# Side-chain swaps in a nanobody against an acyl carrier protein homolog

The target was a bacterial acyl carrier protein homolog: MRELTSEIKKEIRDIVYDFFSEECEVDINELNDNTSVVDDLDGDSLMLIELVDILKKKYSLNIQLQSIGKYLLKNPAETLEKVVQTTYLLYEYENDITNVGEK

The starting nanobody, numbered sequentially along its chain, was: EVQLVESGGGVVQPGGSLRLSCAASGFTLGDSFIYWYRQAAGIERELIASIFYLDALIYVDSVKGRFTISRDNSENTMYLQMNSLRAEDTGLYYCAALVLLDDEVDDYWGQGTLVTVSS

Here is the predicted structure of the unmutated complex.
């Protein structure tokens, strides 16, 4: 489990916003935490996987698709806030994200 | 009870095609994330294809353009269409699903179906 510092949170949040701004060709100033990935950005389903791959490379994370899937099936990431929170958890817990927030 | 049952494996020549089926019971495939894995002798089981979050189609590079994962919700069955088969595609093929039941997510596996690509 990795320490999720304020500096890391800012880095990850910036990566998420930059990613969606570039991929969806939307001015970053028009994005906010309530922006819907599908409805507002016409985002496609592969973007989240590409975003995770960027994070895996930057932070040398060990994350398997099945672990992400177990979390997402219960915790859909429909908005940029939820995407950011999911990526925080992926950084902090990696494959142990499957154990987060539920018993 | 949750079950996944594969079928369609067999012996095929290089360049040939095969269609694998995986019938699901005890849950709705359309509400699940679904996968095909394969295992060659002496190697770890590897993911090869998935219908994932928001219906993302995921393929490993070695099968891209040759294999197609699909789902028929009316028959509660998933498929793997395998074209342009090569000797290195030989292995035991498993279907799998991540299923949410009673507020709990678990993965379920079939028993596997053997694919042999040989002249």
């Amino acid at each position: 489990m990795r320490e999720l510092t304020s500096e890391i949170k800012k880095e990850i949040r910036d990566i998420v916003y930059d990613f969606f701004s570039e991929e969806c060709e939307v001015d970053i100033n028009e994005l906010n935490d309530n922006t819907s990935v599908v409805d507002d950005l016409d985002g496609d389903s592969l973007m989240l996987i590409e975003l995770v791959d960027i994070l895996k490379k930057k932070y040398s994370l060990n994350i398997q698709l099945q672990s992400i899937g177990k979390y997402l099936l219960k915790n859909p990431a429909e908005t940029l806030e939820k995407v950011v929170q999911t990526t925080y958890l992926l950084y902090e817990y990696e494959n142990d994200i499957t154990n987060v927030g539920e018993k | 009870e949750v079950q996944l049952v594969e079928s369609g494996g067999g012996v095929v020549q290089p360049g040939g095609s095969l269609r694998l089926s995986c019938a699901a019971s005890g849950f709705t495939l359309g509400d699940s994330f679904i996968y095909w894995y394969r295992q060659a002798a002496g190697i770890e089981r590897e993911l090869i294809a998935s219908i994932f979050y928001l219906d993302a189609l995921i393929y490993v590079d070695s099968v891209k353009g040759r294999f197609t994962i699909s789902r028929d919700n009316s028959e509660n069955t998933m498929y793997l269409q395998m074209n342009s088969l090569r000797a290195e595609d030989t292995g035991l093929y498993y279907c799998a699903a991540l299923v949410l039941l009673d507020d709990e997510v678990d993965d379920y596996w079939g028993q596997g179906t053997l694919v042999t690509v040989s002249s």

All structures and effects described here came from computational prediction, not measurement, and real binding may differ.

## 1. L54H/A56M

The double swap L54H/A56M was predicted to impair binding relative to the starting design, which served as the template. In the binder's CDR2 loop, L54 and A56 had hydrogen-bonded to target S45 through their backbones, and A56 also touched target L46. The variant could not be placed reliably, so crowding by the new side chains was only a possible explanation.

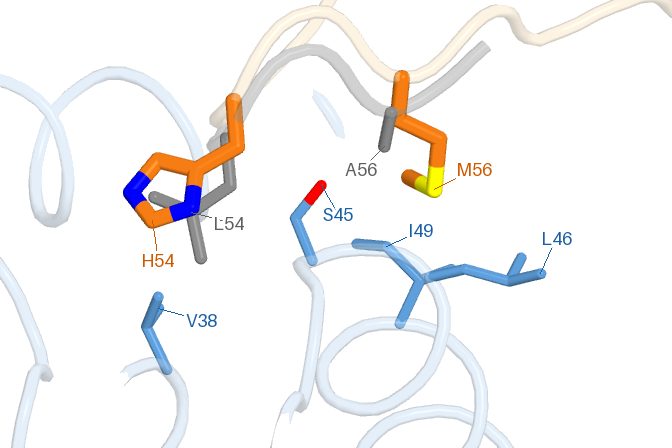
L54H/A56M near target S45 and L46, with old side chains in gray, new ones in orange and target residues in blue. Throughout, dashed lines are the polar contacts of just the one model drawn; the text goes by what most predictions agree on, which may be fewer bonds.

## 2. Y53L

Y53L was expected to reduce affinity. This CDR2 tyrosine had rested against target L48, L72 and P76 and hydrogen-bonded to the backbone of target A77. Leucine lacks both the ring and the hydroxyl, which may have mattered, although no dependable complex emerged to show it.

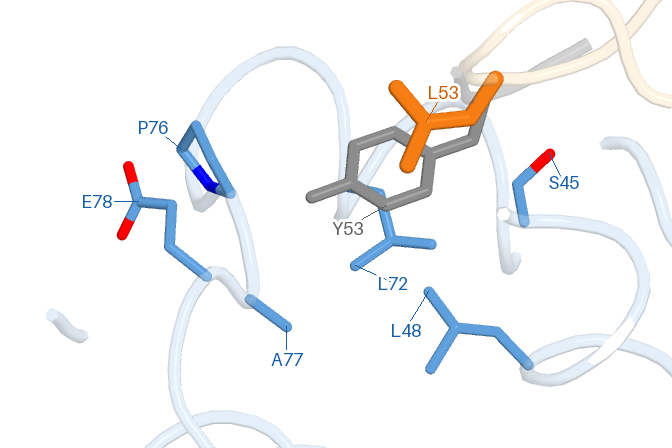
Y53L beside target L48, L72, P76 and A77.

## 3. F52Y/L54R

Together, the CDR2 swaps F52Y/L54R were predicted to impair binding severely. Binder F52 had occupied a nonpolar patch formed by target I49, L65, I68, G69 and L72, while binder L54 lay against target S45. Burying a hydroxyl in that patch could have been costly, but the variant's position was uncertain and the arginine may also have contributed.

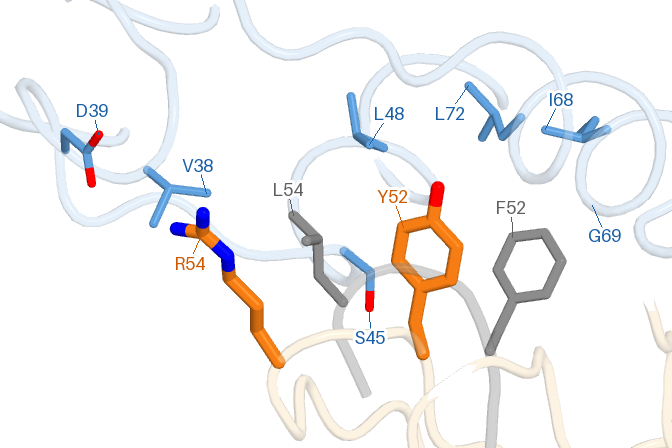
F52Y/L54R with target S45, I68, G69 and L72.

## 4. D31E/D55G/L98D

D31E/D55G/L98D was expected to enhance affinity greatly, and this variant became the template. In CDR3, L98 had leaned on target Q66, G69 and K70. Aspartate stayed against Q66 and K70 and added a hydrogen bond to the glutamine, plausibly suiting this polar, positively charged spot better than leucine.

Binder position 31 in CDR1 only grazed target L73 before and after, and D55G in CDR2 removed a faint contact with target S45. The contacts pointed toward L98D, but its contribution was not isolated.

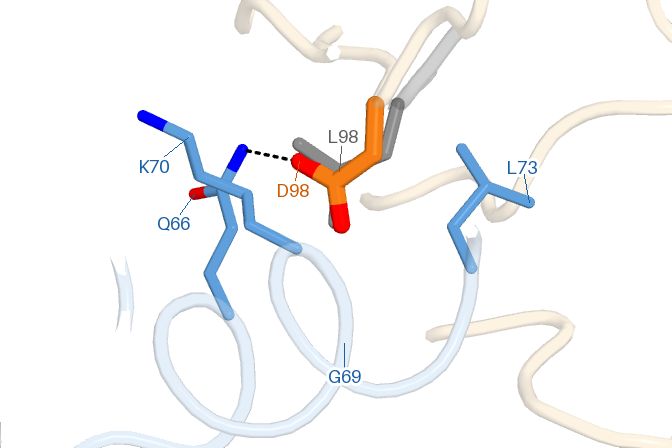
L98D among target Q66, G69, K70 and L73.

## 5. F33S

Predicted binding was essentially unchanged by F33S, and the swap was not kept. The CDR1 phenylalanine had covered target G69, L72 and L73, whereas serine scarcely reached G69. Despite its broad contact, the ring apparently offered little net benefit.

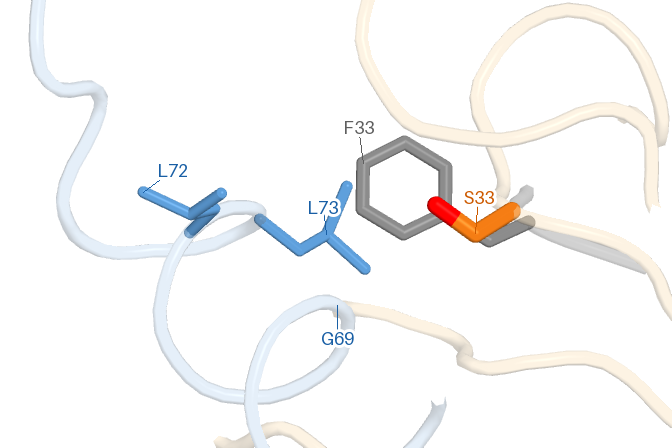
F33S facing target G69, L72 and L73.

## 6. D107N

The single swap D107N was expected to reduce affinity sharply. D107 in CDR3 had formed a salt bridge with target K70. Asparagine lost that contact and merely brushed target Q66, while binder D98 stopped packing against target Q66 and K70. Because the two side chains are nearly the same size, the missing negative charge was the likeliest cause.

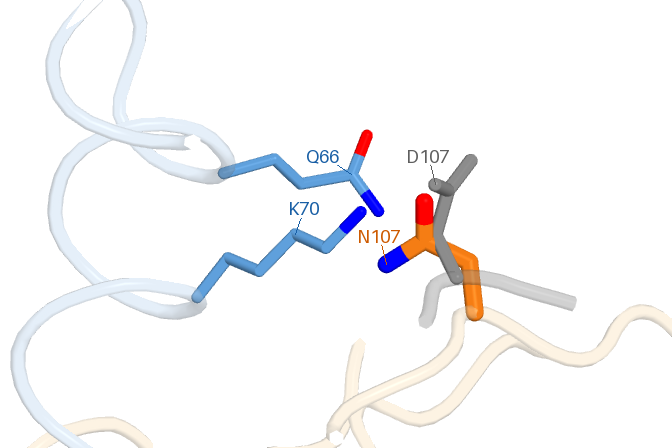
D107N next to target Q66 and K70.

## 7. F33N/L101R

F33N/L101R was predicted to improve binding, and both swaps entered the template. Binder N33 gave up the ring's contacts with target L72 and L73 but stayed against target G69 and hydrogen-bonded to its backbone. Glycine leaves a helix backbone relatively exposed, which may have suited a short amide.

Position 101 in CDR3 made no lasting target contact as either residue, though an indirect contribution remained possible. The gain came even though binder D103 lost its salt bridge to target K74 and binder D98 its packing against target Q66.

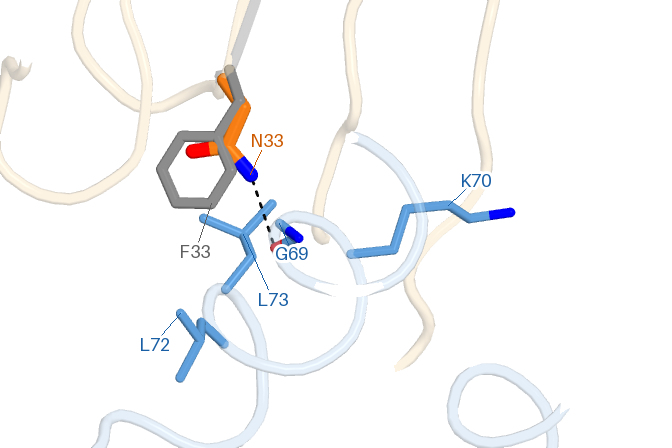
F33N alongside target G69, K70, L72 and L73.

## 8. N33S/D107Y

With N33S/D107Y, affinity was expected to be greatly reduced. The swaps replaced the amide bonded to target G69 and the carboxylate paired with target K70, and no trustworthy binding arrangement was found. Given variant 6, losing the charge at binder position 107 probably explained much of the result.

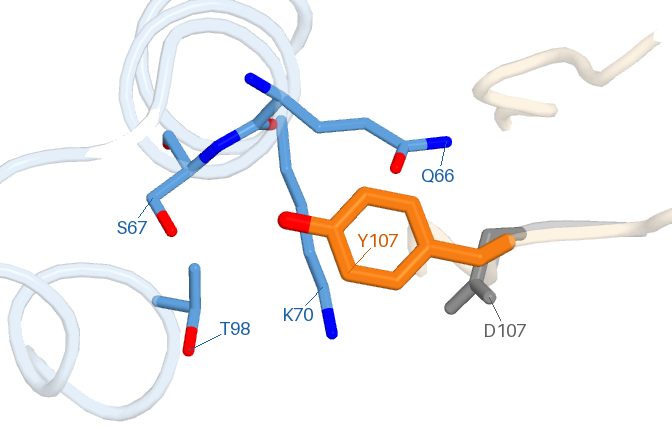
D107Y with target Q66, S67 and K70.

## 9. S50N/L57E/V105I

S50N/L57E/V105I was predicted to impair binding strongly. In CDR2, position 50 still skimmed target L65, and position 57 lost a marginal contact with target L46. In CDR3, I105 met target K70, L73 and K74 just as valine had. Nearby contacts shifted, with binder Y37 no longer packing against target Q66, but these modest changes did not clearly explain so large an effect.

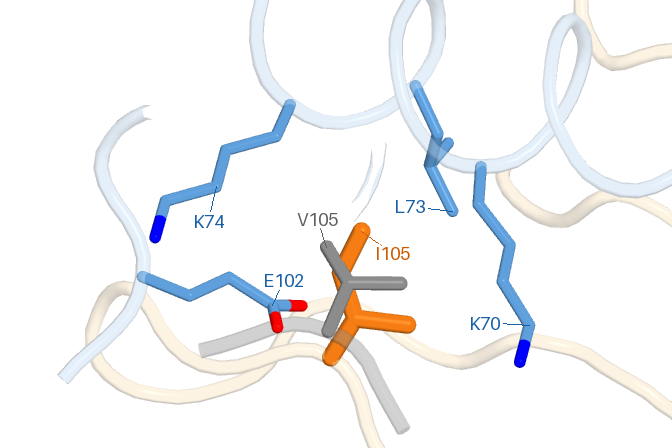
V105I beside target K70, L73 and K74.

## 10. Y35F/S50E/D107T

A large reduction in affinity was expected from Y35F/S50E/D107T. Binder T107 offered target K70 a hydrogen bond in place of the salt bridge. Position 35 in CDR1 nearly lost touch with target Q66, and framework Y37 lost its hydrogen bond to the same residue. Binder E50 remained at the fringe of target L65. A neutral partner for the lysine again seemed inadequate, although the other swaps may have shared the blame.

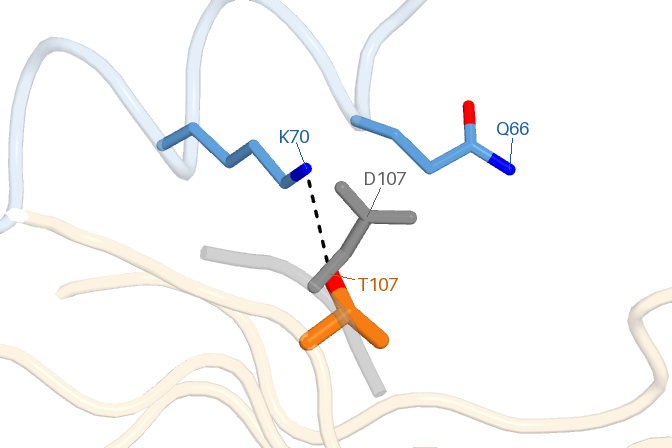
D107T near target Q66 and K70.

## 11. F52W/I58L/D103K

The variant F52W/I58L/D103K was predicted to impair binding substantially. In CDR2, W52 reached target L72 and L58 reached target I49 in addition to their existing partners, but binder Y53 lost its hold on target S45 and L48. K103 in CDR3 kept the backbone hydrogen bond to target K74 while bringing like charges close. Either loop displacement or repulsion could have outweighed the extra nonpolar contact.

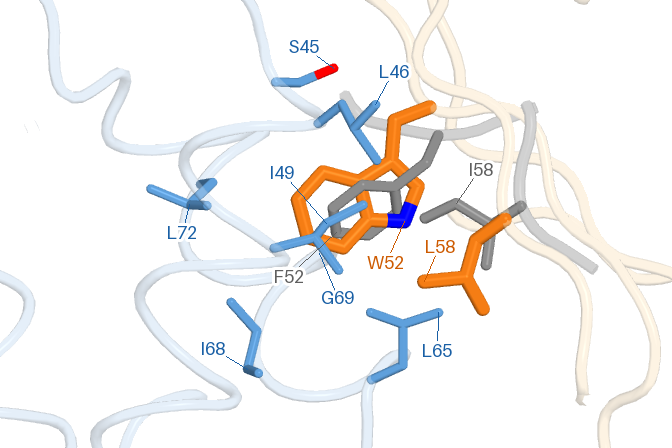
F52W/I58L among target I49, L65, I68, G69 and L72.

## 12. L54D

On its own, L54D was expected to enhance affinity, and it was carried into the template. By this stage, binder L54 had only glancing contact with target V38 and S45. Aspartate settled against that serine and hydrogen-bonded to both its side chain and its backbone.

Target S45 sat at the start of a helix, where free backbone NH groups often welcome a carboxylate. That fit presumably more than repaid the loss of binder Y53's contacts with the serine. Binder Y53 also gained contact with target L73, and binder L100 with target K74.

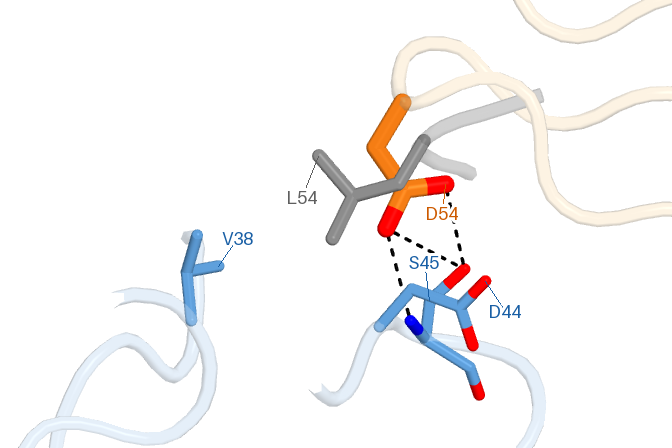
L54D with target V38, D44 and S45.

## 13. D98H/D103S

The CDR3 pair D98H/D103S was predicted to impair binding. Histidine lay against target Q66 and K70, but neither it nor binder Y37 retained a hydrogen bond to the glutamine. Binder S103 preserved the backbone bond to target K74. The lost hydrogen bonds, or the removal of negative charge near the target's lysines, could have accounted for the decline.

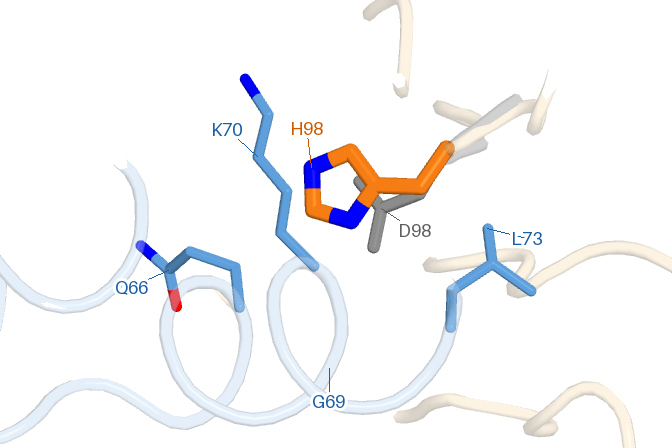
D98H facing target Q66, G69 and K70.

## 14. N33Q/Y35S/D103Q

N33Q/Y35S/D103Q was expected to reduce affinity steeply. The longer amide at binder position 33 still touched target G69 but no longer bonded to its backbone, and binder S35 lost steady contact with target Q66. Binder Q103 kept its backbone bond to target K74. Elsewhere, binder L47 and F52 came away from target L65, suggesting that the disturbance had spread to the nonpolar patch.

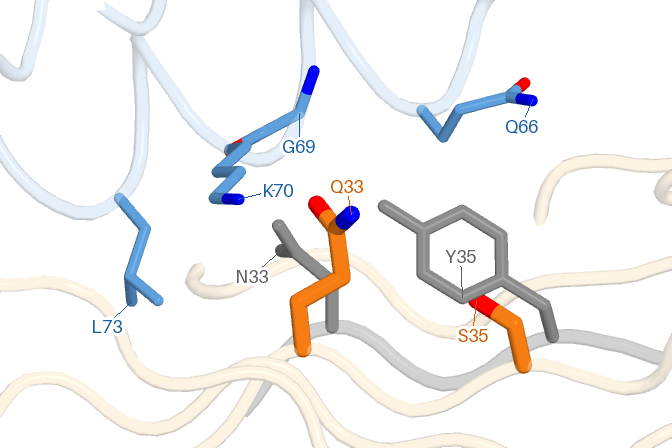
N33Q/Y35S near target Q66, G69, K70 and L73.

## 15. F52N/L100R/V105Y

Binding was predicted to be heavily impaired by F52N/L100R/V105Y. Binder N52 hydrogen-bonded to target S45 but abandoned the ring's contacts with target I49, L65 and G69. In CDR3, R100 kept target L73 and lost target K74, which binder Y105 picked up. Uncovering the nonpolar patch was a plausible cause, though it could not be separated from placing an arginine near the target's lysines.

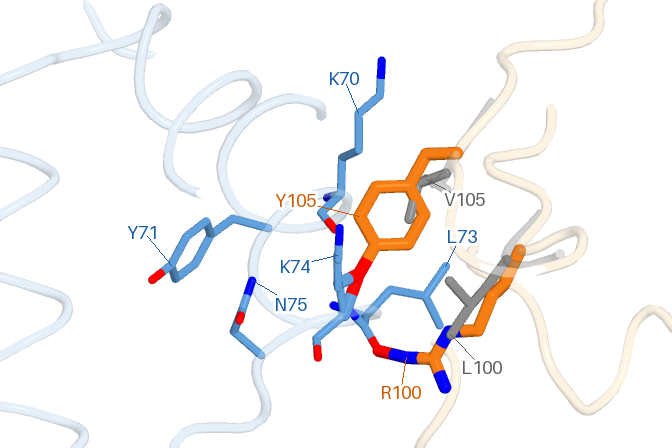
L100R/V105Y alongside target K70, L73 and K74.

## 16. N33F/D54F

Combining N33F/D54F was expected to reduce affinity by a wide margin. Binder F33 regained target L72 and L73, and binder F54 rested on target V38 and S45, but the hydrogen bonds from these side chains to target G69 and S45 disappeared. In keeping with variants 7 and 12, well-placed polar groups appeared more useful here than added nonpolar surface.

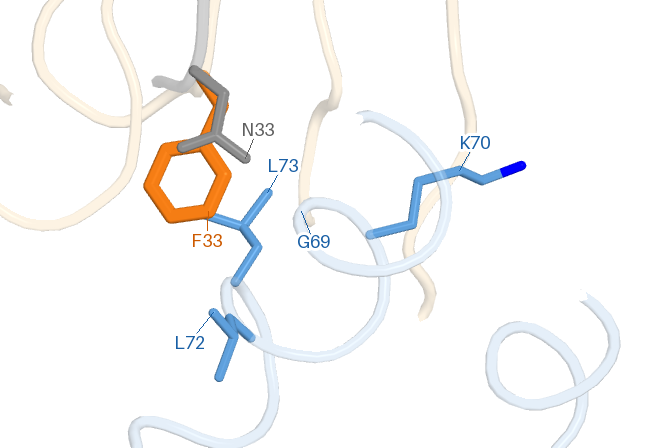
N33F beside target G69, L72 and L73.

## 17. Y35E/L100D/D103Q

Y35E/L100D/D103Q was predicted to impair binding greatly. Binder D100 stayed against target L73 and K74 and formed a salt bridge with the lysine. The backbone bond to target K74 passed from binder position 103 to D102, while binder E35 lost contact with target Q66. The new salt bridge may have been outweighed by the missing tyrosine or by the cost of holding a charge against target L73.

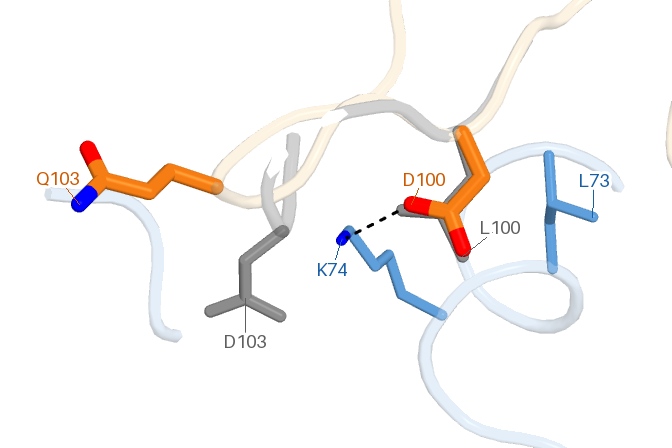
L100D/D103Q with target L73 and K74.

## What this target wants from a binder

The best design overall was variant 12, which carried D31E/F33N/L54D/D55G/L98D/L101R and was predicted, with a confidently modelled interface, to bind far better than the starting nanobody.

Its sequence was: EVQLVESGGGVVQPGGSLRLSCAASGFTLGESNIYWYRQAAGIERELIASIFYDGALIYVDSVKGRFTISRDNSENTMYLQMNSLRAEDTGLYYCAADVLRDDEVDDYWGQGTLVTVSS

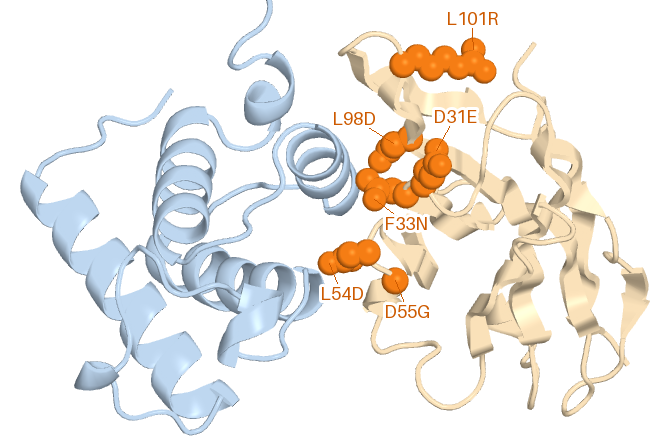
The whole final complex, with the target in pale blue, the binder in pale orange and side chains that differ from the start as orange spheres.

The predictions favored short acidic side chains at specific sites. Single swaps gave the clearest support for binder D107, paired with target K70, and binder D54, bonded to target S45. Binder D98 beside target Q66 and K70, and binder N33 against the backbone of target G69, were also favored, though each arrived with other swaps.

Around these polar contacts, the preferred design kept aromatic and aliphatic packing. Binder F52 covered target I49 and L65, with binder L47 and I58 also meeting that leucine. Binder Y53, L100 and V105 gathered around target L73, and binder Y35 and Y37 held target Q66.

The predictions argued against neutralizing binder position 107 or trading Y53 for leucine. On the less direct evidence of combined swaps, they also disfavored replacing binder F52 or Y35, charging position 100, or putting large side chains at position 54. Overall, they favored short polar groups matched to nearby partners, with the existing nonpolar core of the interface preserved.